# Substitutions in a nanobody against an ArsR family regulator

The target is an ArsR family transcriptional regulator from the TACK group.

Target sequence: MNEEILTNISVIFNALGNPTRLKILKIVSESSRPLHIKAISRMLKMRYTAVYRHVSILKNAGLVTIYEVGRSRVVSIAKPELINELLNFATKLT

Starting nanobody, numbered sequentially rather than by an antibody scheme: QVQLQESGGGLVQAGGSLRLSCAASGGTSGIVAMAWFRQAPGKAREFAAGIRWSSGITDYEDSVKGRFTISRDNAKNTMYLQMNSLKPEDTAVYYCAAYRGIFPLSLGSESDYNYWGKGTQVTVSS

Folding the sequences together gives this model.
């Protein structure tokens, strides 16, 4: 049994197992440019620190990238086609 | 930001053929599906054909199956609709649509697409 694979899969599903993080993924993925965390905060009417915590969980799972532009942190989707396929299969379980 | 430009519309006699093109530009990374919708005079806009961008899986409205073929060229970020055996009832404005995002979509669901072209007129005379 490869326990590293089980851990990695668990981290990914834990990151996806939250409606707020799915909303963050949706708005980031639908933007043609990386979004500032402040913009995500305004769009979802959430405090910056709460958004940053959710985005960090997504980054740790490899679902987004975070990088600095000036003094701001911007978020972009990693691997959008793979995430789309995963979510498409998940809807078949509903 | 994503911009869709249709071309290839025009006037054609019944039984003829046309090929529509839709070129996508401006932040096309992350487009996962594209489709053609059409709107005949006095009618609601309806699905004609769609394609999942990565896999190439297609879907068609029943009335165009066997006559229309949707395809894509990933290198040119361009979708095509080959329309053969055209009928007067195919007369419509044809719209290109795209979905940029990760959310599950139905190829035939108009509300699932977040980018639209201005449309190109196709007129089929008897």
């Amino acid at each position: 049994m490869n326990e590293e694979i089980l851990t990695n899969i668990s981290v990914i599903f834990n990151a996806l197992g939250n409606p707020t993080r799915l909303k963050i993924l949706k708005i980031v993925s639908e933007s043609s440019r990386p979004l500032h965390i402040k913009a995500i905060s305004r769009m979802l009417k959430m405090r910056y620190t709460a958004v940053y915590r959710h985005v960090s969980i997504l980054k740790n799972a490899g679902l987004v990238t975070i990088y600095e532009v000036g003094r701001s942190r911007v978020v972009s989707i990693a691997k959008p086609e793979l995430i789309n396929e995963l979510l498409n299969f998940a809807t078949k379980l509903t | 930001q994503v911009q869709l430009q249709e071309s290839g519309g025009g006037l054609v006699q019944a039984g003829g053929s046309l090929r529509l093109s839709c070129a996508a530009s401006g932040g096309t990374s992350g487009i996962v599906a594209m489709a053609w919708f059409r709107q005949a005079p006095g009618k609601a806009r309806e699905f004609a054909a769609g394609i999942r961008w990565s896999s190439g899986i297609t879907d068609y409205e029943d009335s165009v199956k066997g006559r229309f073929t949707i395809s894509r060229d990933n290198a040119k970020n361009t979708m095509y609709l080959q329309m053969n055996s055209l009928k007067p009832e195919d007369t419509a404005v044809y719209y290109c649509a795209a979905y940029r995002g990760i959310f599950p979509l139905s190829l035939g669901s108009e509300s699932d697409y977040n980018y639209w072209g201005k449309g190109t007129q196709v007129t089929v005379s008897s």

Every structure and outcome here reflects a computer's prediction of the interface, with nothing measured in a lab.

## G26->R/Y115->P

For G26->R/Y115->P, the predicted result is a large loss of binding relative to the starting design. Binder G26 in CDR1 and Y115 in CDR3 originally graze target S32, and Y115 also grazes E30. The variant has no reliable placement on the target. Losing a flexible glycine or adding a rigid proline could distort the loops, but the effects cannot be separated.

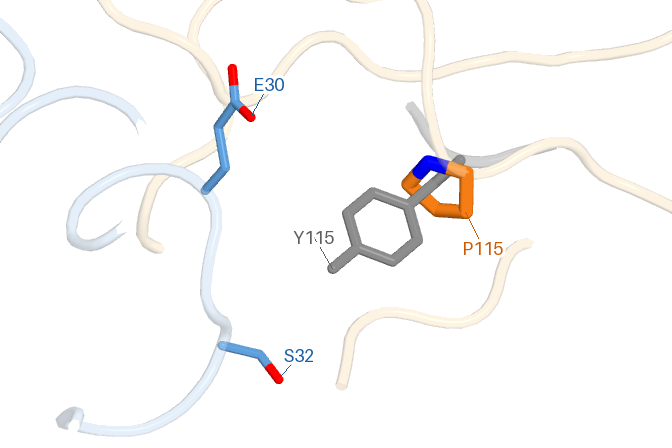
Y115->P is overlaid on the earlier pose near target E30 and S32, with the old side chain gray, the new one orange and target residues blue. In every panel, a dashed line is a polar contact in that particular model; only those that persist from model to model count as bonds in the text.

## Y99->I/P104->G

The binding outlook for Y99->I/P104->G is likely negative. In CDR3, Y99 lies against target E30 and hydrogen-bonds to it, whereas isoleucine has no polar group and makes no lasting contact. P104 rests on L87, N88 and T91 of a target helix, and glycine trades that packing for a backbone hydrogen bond to N84. Binder L105 gains contact with L87 and N88, apparently too little to compensate.

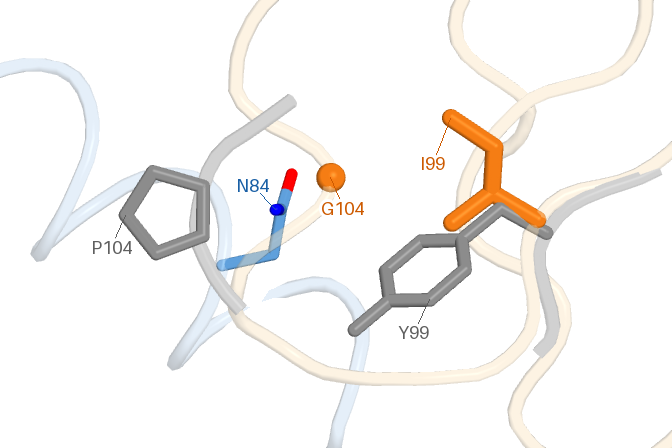
Y99->I/P104->G is shown near target N84, with the old binder overlaid on the new pose.

## V32->N/Y99->W

Under V32->N/Y99->W, predicted binding is worse. Binder V32 in CDR1 touches target E81 and N84, while asparagine keeps only N84. Tryptophan at 99 remains aromatic, but it gives up the hydrogen bond and packing with target E30 and merely skims N84. The missing tyrosine hydroxyl is a plausible cause, though neither substitution is tested alone.

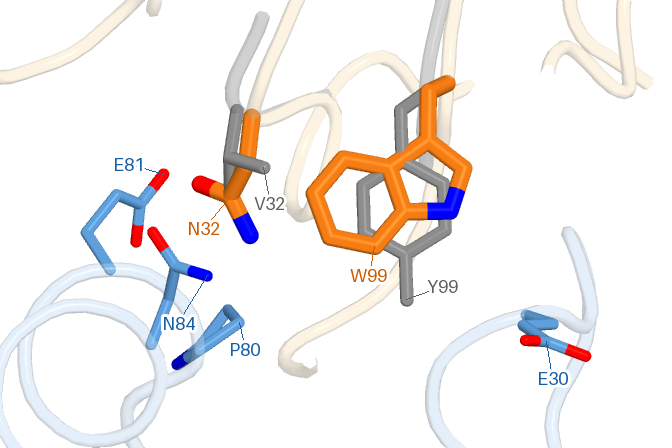
V32->N/Y99->W is shown with target E30, P80, E81 and N84.

## F103->N

The binder with F103->N is predicted to roughly match the starting design, which remains the best design so far. Like phenylalanine, asparagine at this CDR3 position lies against target K26 and hydrogen-bonds to N84 through its backbone. Binder I102 also picks up K26. In this setting, the aromatic ring seems dispensable.

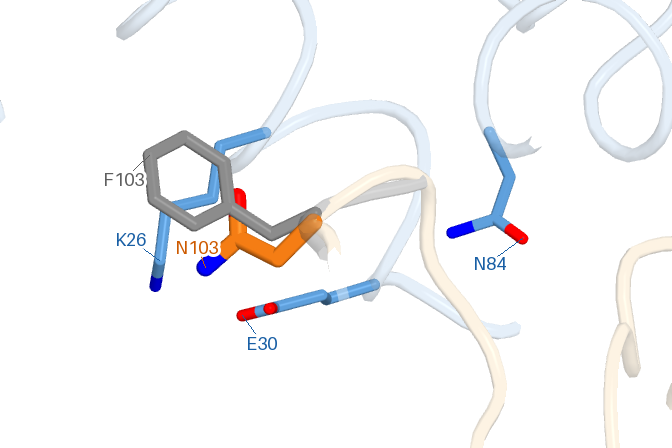
F103->N is shown with target K26, E30 and N84.

## S54->Y/I102->R

What S54->Y/I102->R does, in the prediction, is sharply reduce binding. Binder S54 in CDR2 originally touches target E81. I102 in CDR3 nestles among target L25, S29, P80 and I83, with backbone hydrogen bonds to S29 and N84. No convincing complex emerges for the variant. A charged arginine probably suits that largely nonpolar patch poorly, although the bulky tyrosine may contribute.

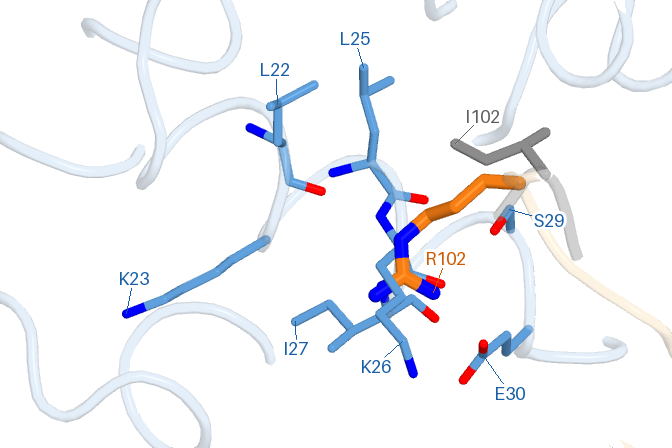
I102->R is overlaid on the earlier pose beside target L22, K23, L25, K26, I27, S29 and E30.

## N114->K

Were the binder to take on N114->K, the expected result would be a loss of binding. N114 in CDR3 just reaches target E30, so a positive charge might seem suitable, yet lysine finds no consistent partner. Binder Y99 also loses E30, and R100 loses its hydrogen bond to the target's S31 backbone. These indirect losses appear to outweigh gains elsewhere, including a backbone hydrogen bond from binder S55 to target E85.

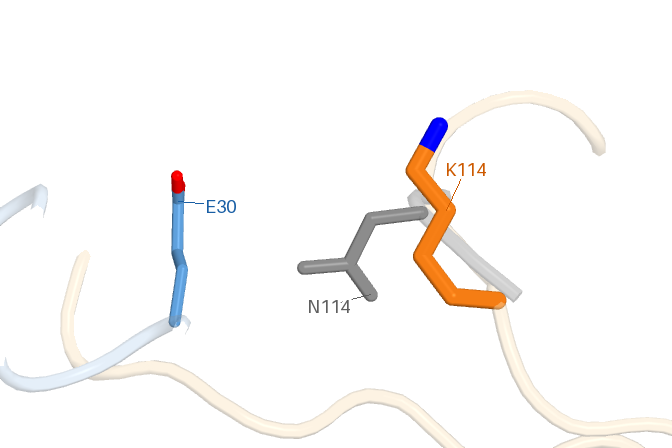
N114->K is shown with target E30.

## F103->L/P104->A

For F103->L/P104->A, the computed result is a loss of binding relative to the best design so far. Leucine at 103 keeps target K26, but the backbone hydrogen bond to N84 disappears. Alanine at 104 only brushes N84 and N88, where proline covers L87, N88 and T91. Since position 103 tolerates asparagine, suspicion falls on losing the proline's packing and rigidity, without proof.

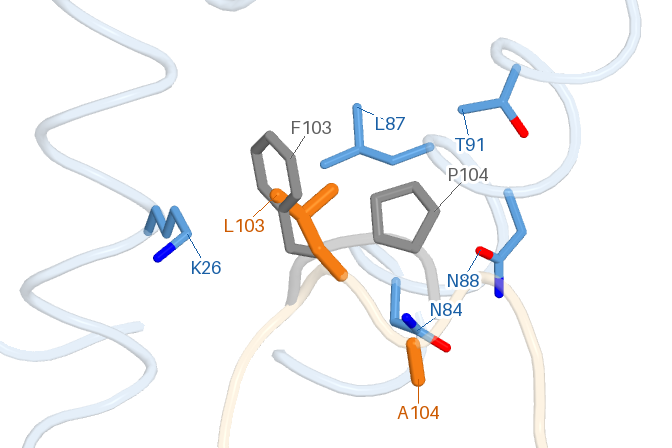
F103->L/P104->A is shown with target K26, N84, L87, N88 and T91.

## V32->T

The binding outlook for V32->T is likely positive, and this becomes the best design so far. Threonine resembles valine in shape, with a hydroxyl replacing a methyl group. It keeps target N84 and lets go of E81.

Elsewhere, binder I102 gains target L87, F103 gains L25 and S54 gains E85, while F103 loses its backbone hydrogen bond to N84. The benefit may come from this resettling, which gives CDR3 more nonpolar contact. The following designs build on T32.

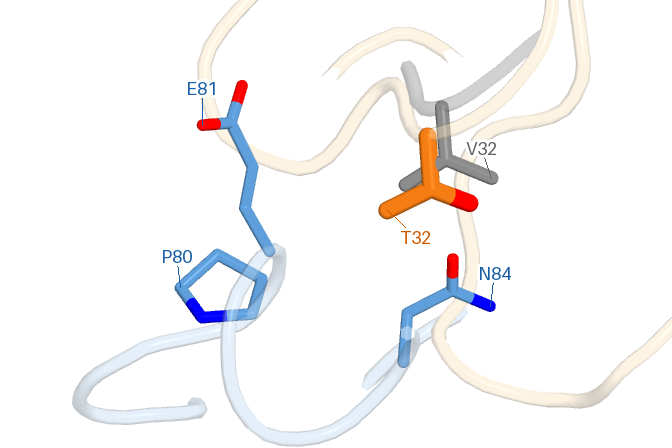
V32->T is shown with target P80, E81 and N84.

## S54->N/G101->T

Under S54->N/G101->T, predicted binding is much worse. Binder S54 now touches target E81 and E85 and hydrogen-bonds to E85, while G101 in CDR3 passes lightly by S29, E30 and N84. The variant cannot be placed with any certainty. A branched threonine may crowd the space that glycine slips through, but the change at 54 could also be responsible.

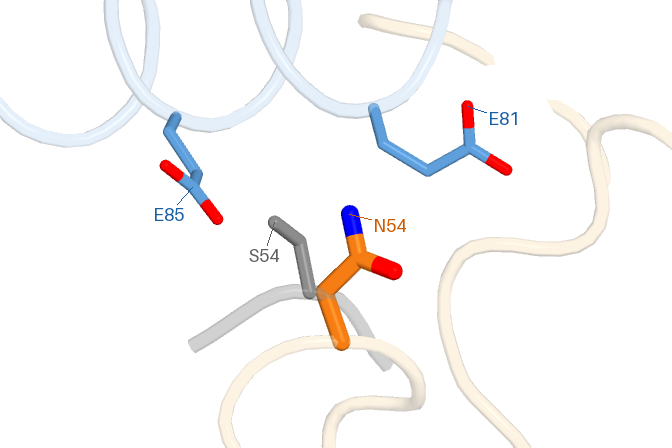
S54->N is shown with target E81 and E85.

## G101->F/I102->L

The binder with G101->F/I102->L is predicted to fall far short of the best design so far, with no dependable bound arrangement. Before the change, binder I102 fits among target L25, S29, I77, P80, I83, N84 and L87. Leucine preserves its nonpolar character but branches differently. Replacing G101 with a large ring is the more drastic change and the likelier culprit, though it is not isolated.

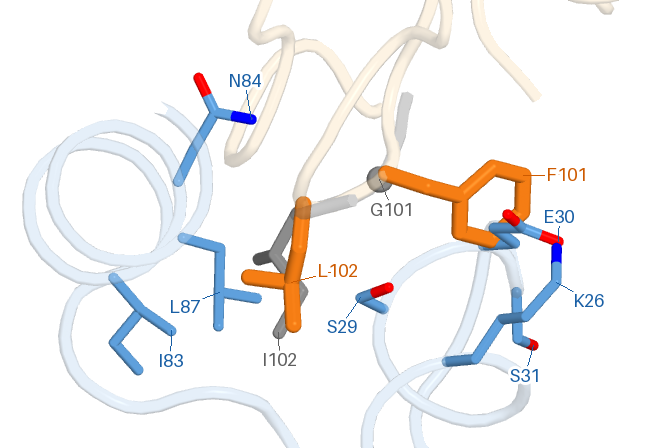
G101->F/I102->L is overlaid on the earlier pose beside target K26, S29, E30, S31, I83, N84 and L87.

## T32->H

What T32->H is predicted to do is reduce binding. Histidine touches target N84 just as threonine does. Binder S54 loses its packing against target E85, but Q1 gains a backbone hydrogen bond to S32, and Y115 gains a hydrogen bond to the E30 backbone. These contacts do not readily explain the loss.

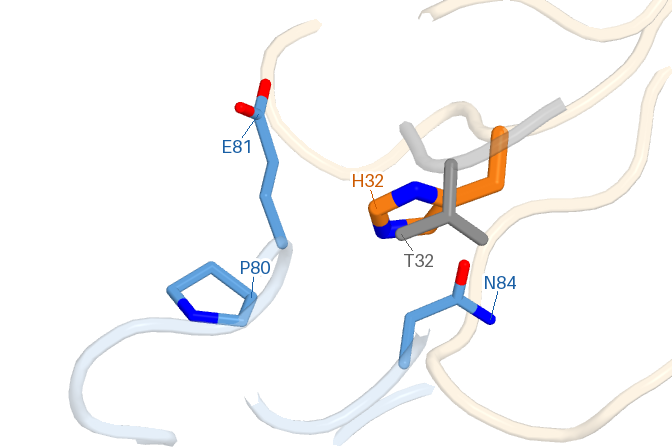
T32->H is shown with target P80, E81 and N84.

## Y99->R

Were the binder to take on Y99->R, the modelled result would be a severe loss of binding. Arginine could in principle form a salt bridge with target E30, the tyrosine's partner, yet no credible complex appears. Opposite charge evidently does not replace the tyrosine's combination of a rigid ring and a well-placed hydroxyl.

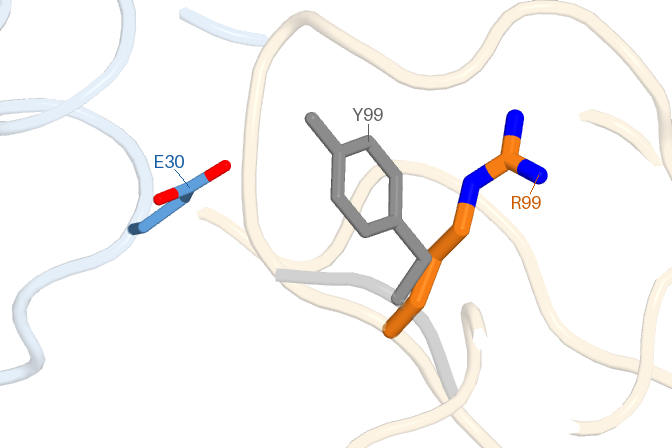
Y99->R is shown with target E30.

## S55->T

For S55->T, predicted binding is about level with the best design so far. Serine at this CDR2 position has only slight contact with target E85, and threonine's extra methyl group lets it rest against that residue. This added contact seems to count for little, and S55 is retained.

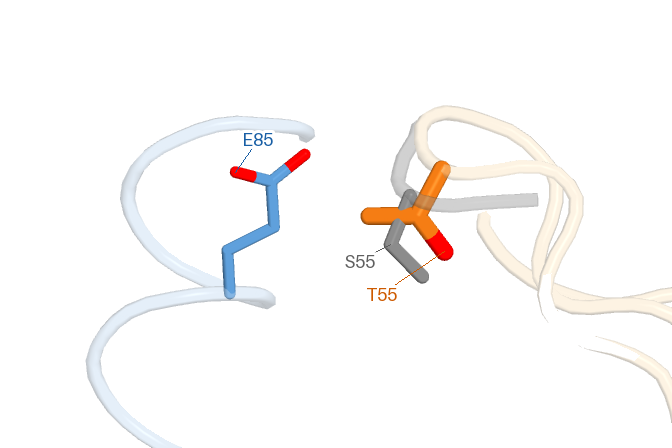
S55->T is shown with target E85.

## Y99->N

The binding outlook for Y99->N is likely strongly negative. Asparagine can form hydrogen bonds, but it is shorter than tyrosine and only grazes target E30. Binder R100 also loses its packing against target S31, F103 loses L22, and S54 loses its packing against E85. New contacts from T32 to target E81 and L105 to N88 do not make up for this. Position 99 appears to need reach and shape as well as polarity.

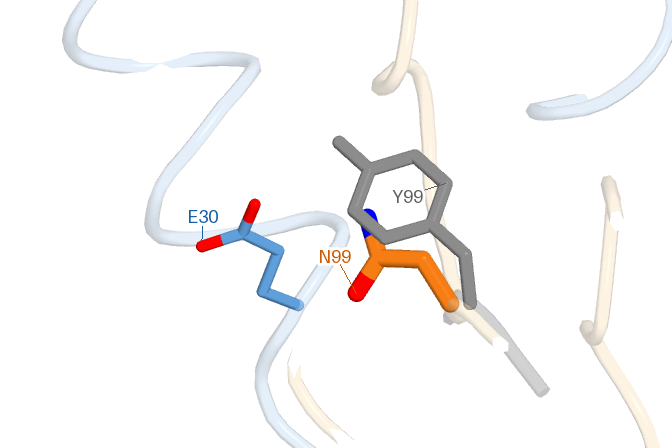
Y99->N is shown with target E30.

## I102->Y

Under I102->Y, binding is expected to be worse. Tyrosine keeps target S29, P80 and N84 and adds E81, but it gives up L25, I77, I83 and L87, along with the backbone hydrogen bond to N84. Binder T32 also loses target N84. The larger, more polar side chain seems unable to enter the nonpolar patch that isoleucine fills.

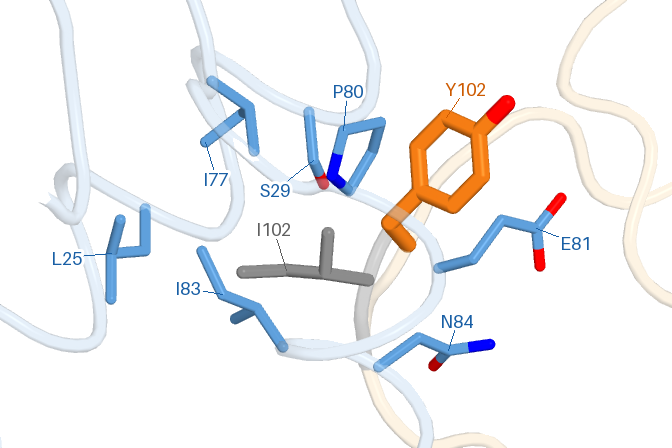
I102->Y is shown with target L25, S29, I77, P80, E81, I83 and N84.

## G101->L/F103->A

The binder with G101->L/F103->A is predicted to underperform the best design so far by a wide margin, and its position on the target is unresolved. F103 at this stage covers target L22, L25, K26 and L87, most of which alanine would struggle to reach. Leucine also adds bulk where G101 skirts target S29, E30 and N84. Every replacement of that glycine goes with a large loss, though always alongside another substitution.

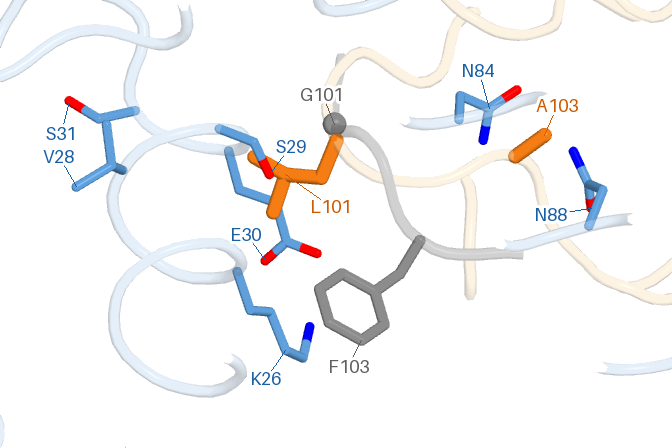
G101->L/F103->A is overlaid on the earlier pose beside target K26, V28, S29, E30, S31, N84 and N88.

## R100->G

What R100->G does, in the prediction, is greatly reduce binding. R100 in CDR3 lies along the target loop at S31 and S32 and hydrogen-bonds to the S31 backbone. With glycine, no trustworthy complex forms. The substitution removes the side chain and adds flexibility next to G101, and either could unsettle CDR3.

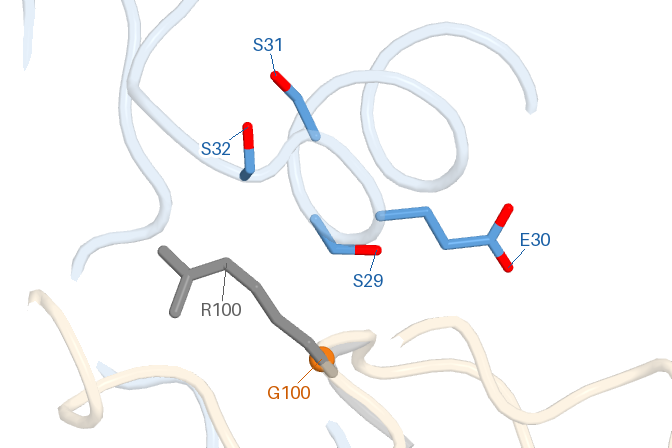
R100->G is shown with target S29, E30, S31 and S32.

## T32->R/Y115->R

Were the binder to take on T32->R/Y115->R, the predicted result would be an improvement in binding, and both substitutions are kept. R32 maintains the contact with target N84. Where Y115 only skims target S32, R115 hydrogen-bonds to both S32 and the E30 backbone, a role suited to arginine's long reach and hydrogen-bond donors. Binder S54 loses its packing against target E85. The new bonds are a plausible source of the gain, but neither arginine is tested alone.

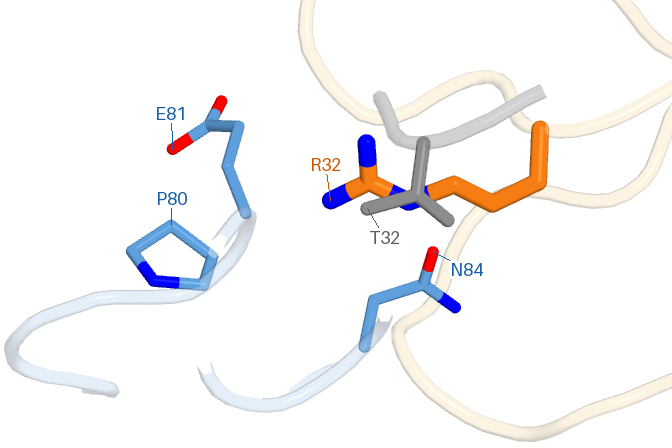
T32->R is shown with target P80, E81 and N84.

## The resulting design

The best design overall carries V32->R/Y115->R relative to the start, with position 32 passing through threonine. It is predicted to bind better than the starting nanobody, and confidence in its modelled interface is moderate.

Final sequence: QVQLQESGGGLVQAGGSLRLSCAASGGTSGIRAMAWFRQAPGKAREFAAGIRWSSGITDYEDSVKGRFTISRDNAKNTMYLQMNSLKPEDTAVYYCAAYRGIFPLSLGSESDYNRWGKGTQVTVSS

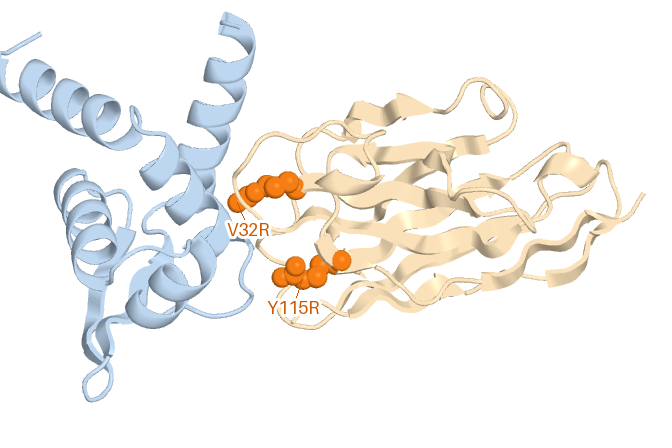
The whole final complex shows the target in pale blue and the binder in pale orange, with side chains that differ from the start as orange spheres.

## What this target wants from a binder

The predictions favor an interface carried mainly by CDR3. They prefer a compact nonpolar isoleucine at binder position 102, set among target I77, P80, I83 and L87, with backbone hydrogen bonds to S29 and N84. Proline at 104 suits the helical surface at L87, N88 and T91. F103 covers target L22, L25, K26 and L87, although asparagine is tolerated there in the starting design.

On the polar side, the predictions favor Y99 for hydrogen bonding to target E30 and R100 for reaching the S31 backbone. They also favor the pairing of R115, bonded to target S32 and the E30 backbone, with R32 against N84. At position 32, threonine improves on valine and histidine does worse than threonine, so no simple size rule applies.

They disfavor replacing Y99, removing the R100 side chain and putting tyrosine at 102. Paired substitutions also argue for keeping G101 and P104 and for avoiding charge at 102. A positive residue near target E30 is not enough in itself, since both Y99->R and N114->K weaken predicted binding.